# Designing an antibody Fv against a DUF1659 domain-containing protein

The starting design is an antibody Fv that sits across the strands, helices and one loop of a DUF1659 domain-containing protein from Lactobacillaceae. Every structure and binding effect described here is predicted by computation, not measured.

Target sequence: MQTNWQKTTITFILGTDDQPAKITLQHAIAAPDAKQVAAFGGYLAGLTGLPFRTALVATQNAVA

Starting design: VH: QVQLLQGGAGLLKPSETLSLTCAVYGGNLGLFEWSWIRQPPGKGLEWIGEIYVGFYDYYNPSLESRISISVDTSKNQVFLRVRFVTAADTAVYFCSGFLYIVDDDDYIEIWGQGTMVTVSS VL: DIVMTQSPLSLPVTPGEPASISCRSSQSLLDNDGNNDLVWYLQKPGQAPHLLIYLASNRASGVPGRFSGSGSGTDFTLKISRVEVEDVGVYYCMQDFQVPLTFGQGTKLEIK

Computed backbone of the complex, before any changes:
Amino acid sequence: MQTNWQKTTITFILGTDDQPAKITLQHAIAAPDAKQVAAFGGYLAGLTGLPFRTALVATQNAVA
Amino acid sequence: QVQLLQGGAGLLKPSETLSLTCAVYGGNLGLFEWSWIRQPPGKGLEWIGEIYVGFYDYYNPSLESRISISVDTSKNQVFLRVRFVTAADTAVYFCSGFLYIVDDDDYIEIWGQGTMVTVSS
Amino acid sequence: DIVMTQSPLSLPVTPGEPASISCRSSQSLLDNDGNNDLVWYLQKPGQAPHLLIYLASNRASGVPGRFSGSGSGTDFTLKISRVEVEDVGVYYCMQDFQVPLTFGQGTKLEIK
Repeated sequence: MQTNWQKTTITFILGTDDQPAKITLQHAIAAPDAKQVAAFGGYLAGLTGLPFRTALVATQNAVA
Repeated sequence: QVQLLQGGAGLLKPSETLSLTCAVYGGNLGLFEWSWIRQPPGKGLEWIGEIYVGFYDYYNPSLESRISISVDTSKNQVFLRVRFVTAADTAVYFCSGFLYIVDDDDYIEIWGQGTMVTVSS
Repeated sequence: DIVMTQSPLSLPVTPGEPASISCRSSQSLLDNDGNNDLVWYLQKPGQAPHLLIYLASNRASGVPGRFSGSGSGTDFTLKISRVEVEDVGVYYCMQDFQVPLTFGQGTKLEIK
């Protein structure tokens, strides 16, 4: 069964549990590298002054 | 508050390289997704590509081999290069910046004023 | 590529009357978060496009309340409850679901 990648979204969770800030990248590449994602999370933390907590990667594929 | 000012060449000959700049004022370039969009005279909008600084970039497959988008964070500038231009590349070129912060429902999209590029035949 | 089809392509209106613009995508724009990745822009004469509606139904900051977006999946609508002279221009829908991002053909709204 063949699948076709449609989109990958990455949500960077910054800040604290009671004041989170979520920044979403709508058009990430298929299968993002975990180290690059973490590095970009750290980059965003530096720019915003908010601690980087985690990143959530969501991928949609179509089944043909 | 964040404003984009476009610059670069307006008149080109076939086979030359189109080079456009988008200067960012009043904001941090690194937080935004940056895009280039073009509009041939009297026609609709065509997405050229986008970049996240130091992360990923995507290009329209119809132009992919000829395009590069780059960012200089020290100068707060976004660039577009289109190689081997033809008359079909004649259009107004726009840069655009996008940032979505979900928790605050801050959906920010800013556009440059546009640069008319004419490729002679 | 996702094809975006707008109708009508030309929309003459009388100020104070409602207007409605349809946008249809060649595939569903519904993402895993339950959002419809559909954007509406207005391009006033001589200007760059500016954002009206994001995620199919959310008004962008500074956009008057007379603009509303609705729809899901493949069928979307932009409504203007009472058209004002300042609303003239070309309206575009765009899918933000997958690259390459694609626009509808545009709907030119004119005062008759």

Numbering is sequential along each chain. Binder residues are marked VH or VL, and unmarked residues belong to the target.

VH Phe55 lies among strand residues Ile10, Phe12 and Leu25 and helix residues Gln36, Val37 and Phe40. VH Tyr56 and VH Tyr58 cover the loop at Ala28 and Ile29, while both chains surround His27. CDR-H3 pairs with the backbone of Lys22, and VL Asp37 forms a salt bridge with Lys7.

Each design is built on and compared with the template, the best design so far.

## VL N32Q

This edit is expected to leave binding about the same. The longer amide in CDR-L1 keeps the backbone hydrogen bond to Gln60, adds a hydrogen bond to Thr9 and reaches Ala58. These additions bring no clear benefit, so the template stays.

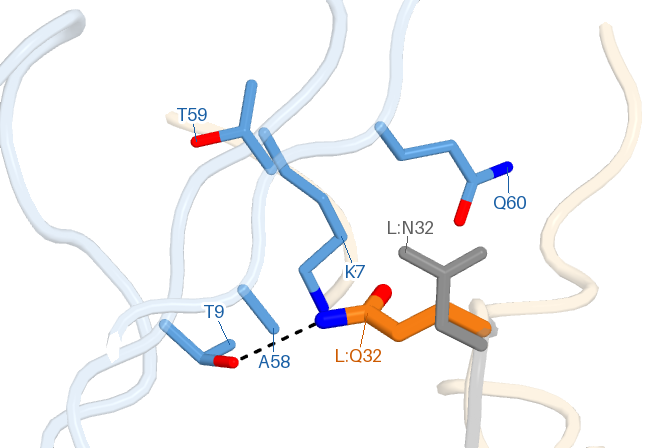
VL N32Q near target Lys7, Thr9, Ala58 and Gln60, with the old side chain gray, the new one orange and target residues blue. Throughout, dashed lines are the polar contacts of just the one model drawn; a bond that most other predictions lack is treated as absent in the text.

## VH G30V and VL D96A

Together, these edits are expected to hurt binding. VH Val30 rests against Tyr43 and Leu47, which glycine only grazes, but VH Leu31 loses Leu47. VL Ala96 keeps a backbone hydrogen bond to His27 and gives up the side-chain one. Losing that bond or glycine's flexibility could be the cost, and neither edit is kept.

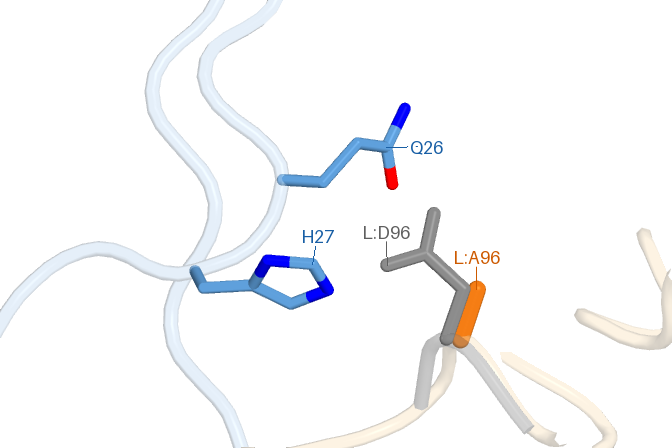
VL D96A beside target Gln26 and His27.

## VH Y56H

Little change in binding is predicted. Histidine retains tyrosine's contact with Ile29 and trades Ala28 for a hydrogen bond to the His27 backbone. VH Phe55 gains a backbone hydrogen bond to Gln36 but loses Phe12. The exchanges appear to balance, and the template stands.

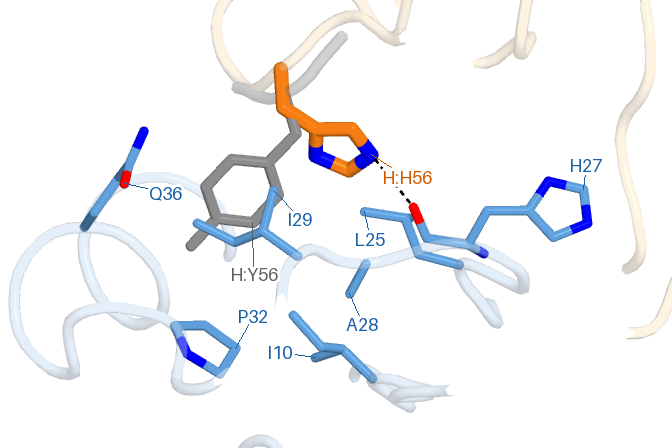
VH Y56H with target His27, Ala28, Ile29 and Gln36.

## VH I101T and VL D31G

The pair is expected to make little difference. VH position 101 only brushes Lys22 with either side chain, and VL Gly31 loses aspartate's faint contact with Lys7 while staying near Gln60. Both positions look peripheral, and neither edit is retained.

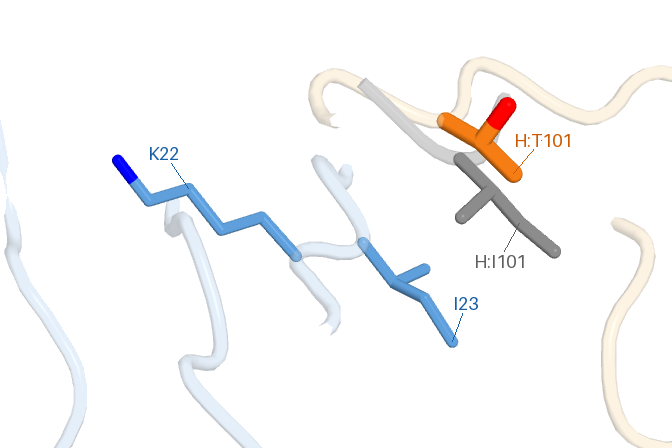
VH I101T near target Lys22 and Ile23.

## VH F55W and VH D103F

Predicted binding holds roughly level with these edits. VH Trp55 meets the same residues as phenylalanine, suggesting that this largely hydrophobic site has room for a larger ring. VH Phe103 exchanges aspartate's packing and hydrogen bond at Lys22 for contact with Pro20 and Ala21. Opposing effects could be hidden in the pair, which is set aside.

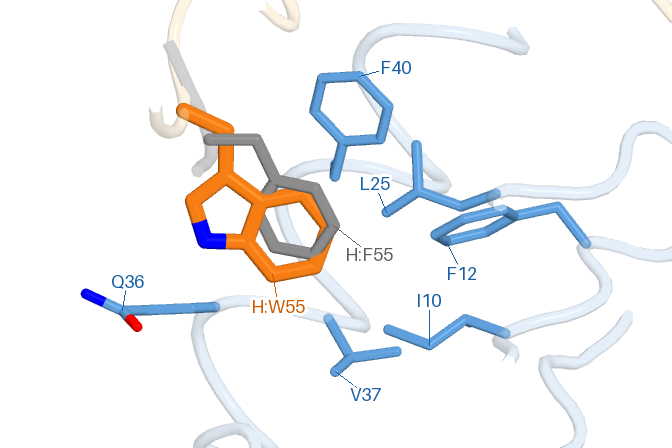
VH F55W among target Ile10, Phe12, Leu25, Gln36, Val37 and Phe40.

## VH Y52I and VL Q27H

This design is expected to hurt binding. VH Ile52 keeps tyrosine's contact with Leu25 and adds Phe40, while VL His27 forms a hydrogen bond to Gln6, which glutamine scarcely reaches. Nearby, VH Phe55 loses Phe12 and VH Tyr56 loses Ala28 but bonds to Gln36. The contacts do not clearly explain the decline, and both edits are dropped.

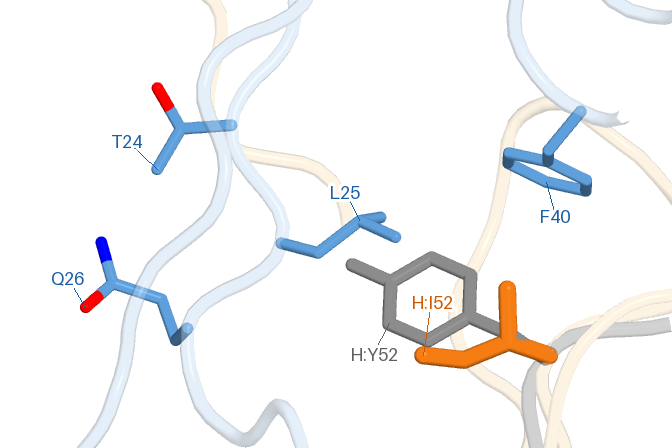
VH Y52I beside target Leu25 and Phe40.

## VH Y56N

Asparagine here is expected neither to help nor to hurt appreciably. It keeps Ile29 and loses Ala28, and VH Phe55 shifts as it does with histidine. On this template, the position seems to tolerate a smaller, neutral side chain. Tyrosine stays.

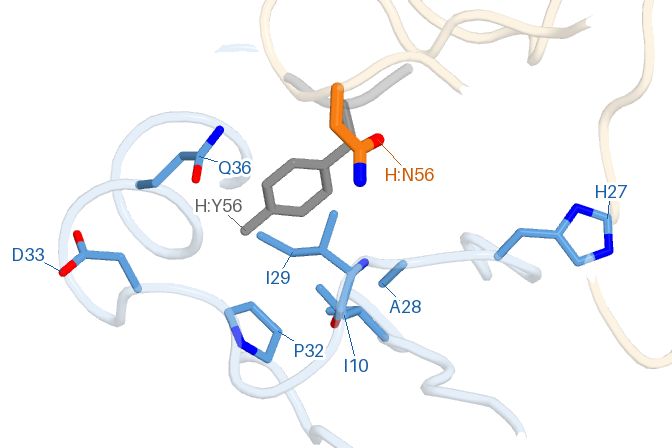
VH Y56N with target His27, Ala28, Ile29 and Gln36.

## VH Y52V

Valine is expected to help binding. It holds Leu25 and adds Phe40, and both VH Glu33 and VH Tyr56 now lie against Leu25. VH Phe55 loses Phe12, while VH Glu50 and VH Tyr58 lose their packing against His27.

A compact hydrophobic side chain may let its neighbours close around Leu25. Reaching Phe40 is probably not the whole explanation, since isoleucine does so too, although that design also carries a VL edit. The VH Y52V design becomes the template.

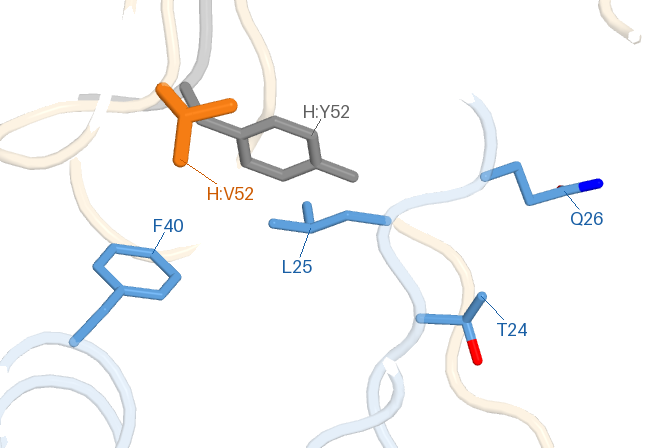
VH Y52V beside target Leu25 and Phe40.

## VH Y56R and VH Y58D

These edits are expected to hurt binding greatly. In the template, VH Tyr56 covers Leu25, Ala28 and Ile29, and VH Tyr58 covers Trp5, Ala28 and Ile29. Arginine keeps only Ile29, and aspartate merely grazes His27. Replacing both rings with charges probably strips useful cover from a nonpolar patch, though the share of each edit is unknown. Both are discarded.

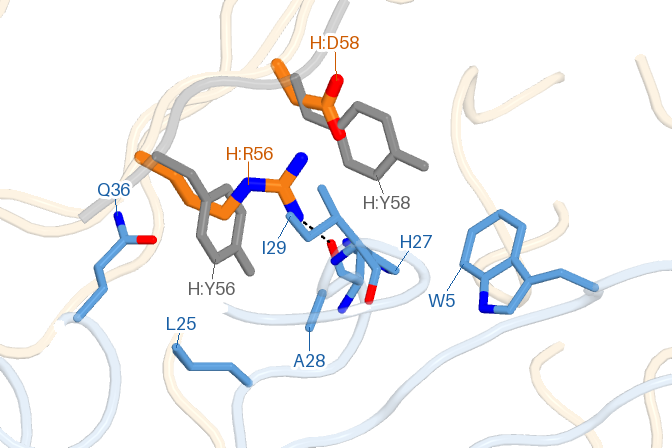
VH Y56R and VH Y58D near target Trp5, Leu25, His27, Ala28 and Ile29.

## VH Y100S

No clear change in binding is expected. Serine loses tyrosine's backbone pairing with Thr24 and sits loosely along Lys22, Ile23 and Thr24, while VL Asp96 regains a hydrogen bond to His27. The ring appears dispensable here, but the template is unchanged.

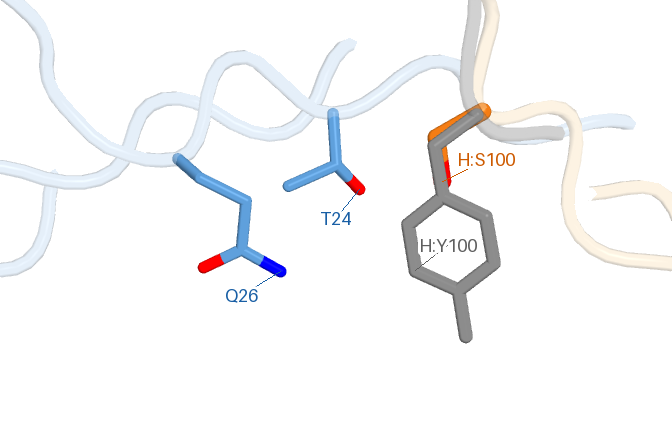
VH Y100S near target Thr24 and Gln26.

## VH Y100N

This edit is also predicted to be about neutral. Asparagine preserves the backbone pairing with Thr24 and adds packing against it, while VH Asp103 loses its hold on Ala21 and Lys22. Contacts seem to shift along the strand without net benefit, so tyrosine remains.

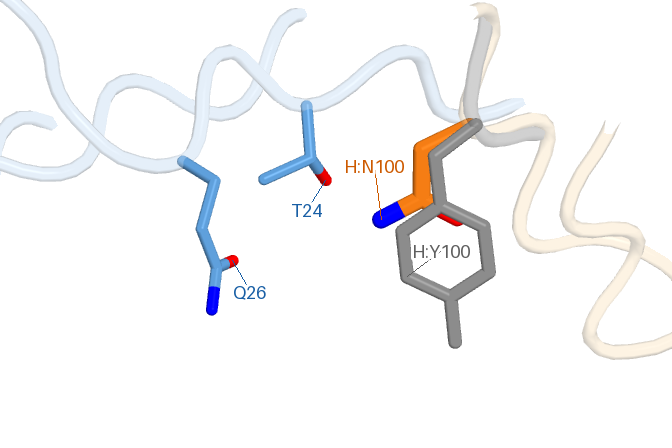
VH Y100N near target Thr24 and Gln26.

## VH Y56K and VH D103E

The combination is expected to hurt binding severely. VH Lys56 gives up Leu25, Ala28 and Ile29 for a hydrogen bond to the Gln26 backbone, and VH Tyr58 loses Ala28. VH Glu103 reaches Pro20 and forms a salt bridge with Lys22, but loses aspartate's hydrogen bonds to the Ala21 and Lys22 backbone.

Uncovering Ile29 is a plausible cause, since the tolerated histidine and asparagine at VH position 56 both keep that contact. The second edit may contribute too, and neither is carried forward.

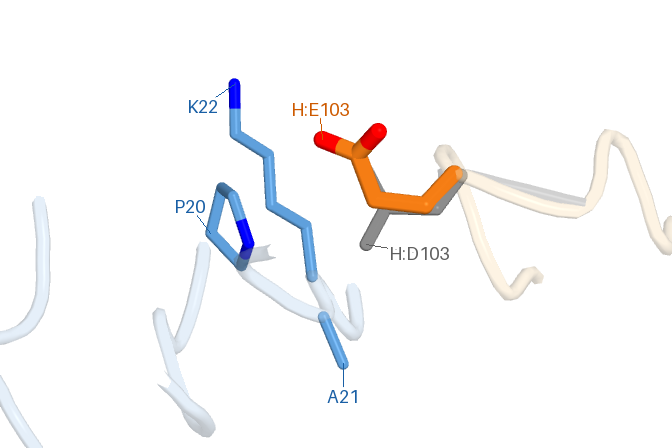
VH D103E beside target Pro20, Ala21 and Lys22.

## VH V102S and VL N32F

This pair is expected to help binding. VH Ser102 keeps valine's backbone pairing with Lys22, and its hydroxyl adds hydrogen bonds to the Lys22 backbone and Thr24. VH Tyr100 now rests on Thr24 and Gln26. VL Phe32 preserves asparagine's contacts with Gln60 and spreads over Thr9 and Ala58.

A hydroxyl suits the polar strand edge, and a ring may cover the small side chains of Thr9 and Ala58 better than glutamine does. Neither edit is tested alone, so the credit belongs to the pair, and both enter the template.

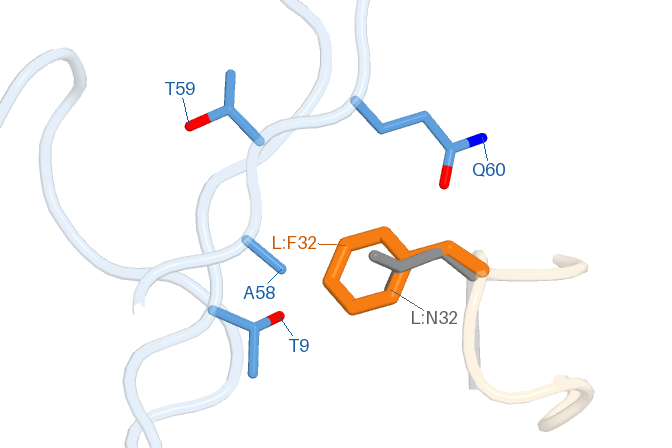
VL N32F with target Thr9, Ala58 and Gln60.

## VH I101D

Binding is expected to stay much as it is. Like isoleucine, aspartate hardly reaches Lys22, and it forms no salt bridge there. VH Leu99 gains contact with Ile23, while VH Asp103 loses its hydrogen bond to the Lys22 backbone. The edit is not kept.

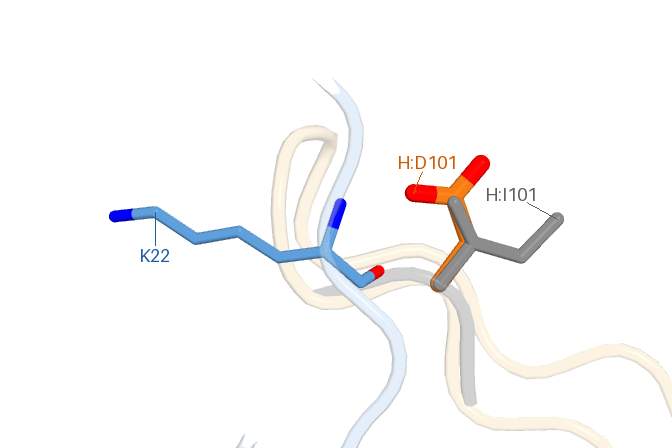
VH I101D near target Lys22.

## VH Y100H and VL L55M

These edits have little predicted effect on binding. VH His100 keeps the backbone pairing and packing at Thr24 but loses Gln26. VL Met55, like leucine, only skims Gln26. The template stands.

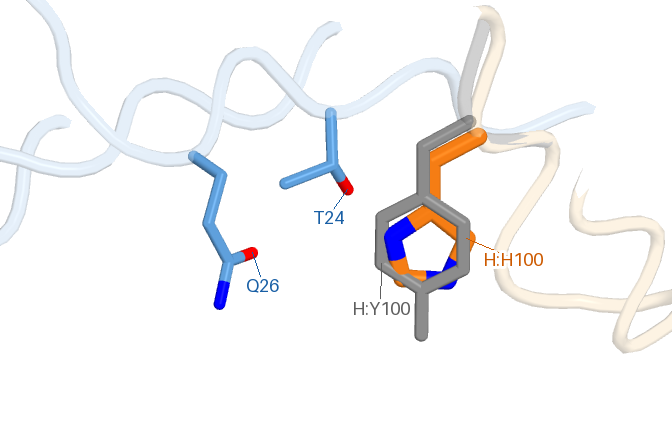
VH Y100H near target Thr24 and Gln26.

## The final design

The best design carries VH Y52V, VH V102S and VL N32F. It is predicted to bind far better than the starting design, with moderate confidence in the modelled interface.

Final design: VH: QVQLLQGGAGLLKPSETLSLTCAVYGGNLGLFEWSWIRQPPGKGLEWIGEIVVGFYDYYNPSLESRISISVDTSKNQVFLRVRFVTAADTAVYFCSGFLYISDDDDYIEIWGQGTMVTVSS VL: DIVMTQSPLSLPVTPGEPASISCRSSQSLLDFDGNNDLVWYLQKPGQAPHLLIYLASNRASGVPGRFSGSGSGTDFTLKISRVEVEDVGVYYCMQDFQVPLTFGQGTKLEIK

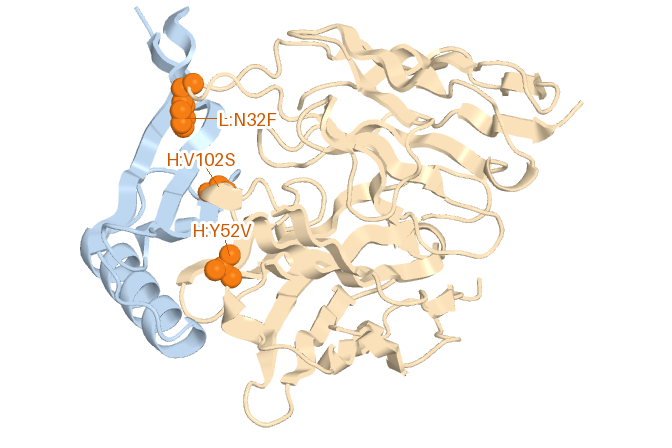
The final complex, with the target pale blue, the binder pale orange and side chains that differ from the start shown as orange spheres.

## What this target wants

The predictions favor hydrophobic cover from CDR-H2: a compact valine at VH 52 against Leu25 and Phe40, an aromatic at VH 55 between the strands and helix, and tyrosines at VH 56 and 58 over the Ile29 loop. Neutral replacements at VH 56 are tolerated on the starting design. Charges there are best avoided, as they occur in both designs with large predicted losses, though always alongside another edit.

Along the Lys22 to Thr24 strand, the predictions favor backbone pairing and a small hydroxyl at VH 102, combined with an aromatic at VL 32 over Thr9, Ala58 and Gln60. VH 100 and 101 accept varied side chains without clear gain. The polar contacts of VL Asp37 with Lys7 and VH Glu50 with His27 are present in both the starting and final designs, but no edit tests them. An added hydrogen bond or salt bridge does not by itself assure better predicted binding, especially when nonpolar cover is lost.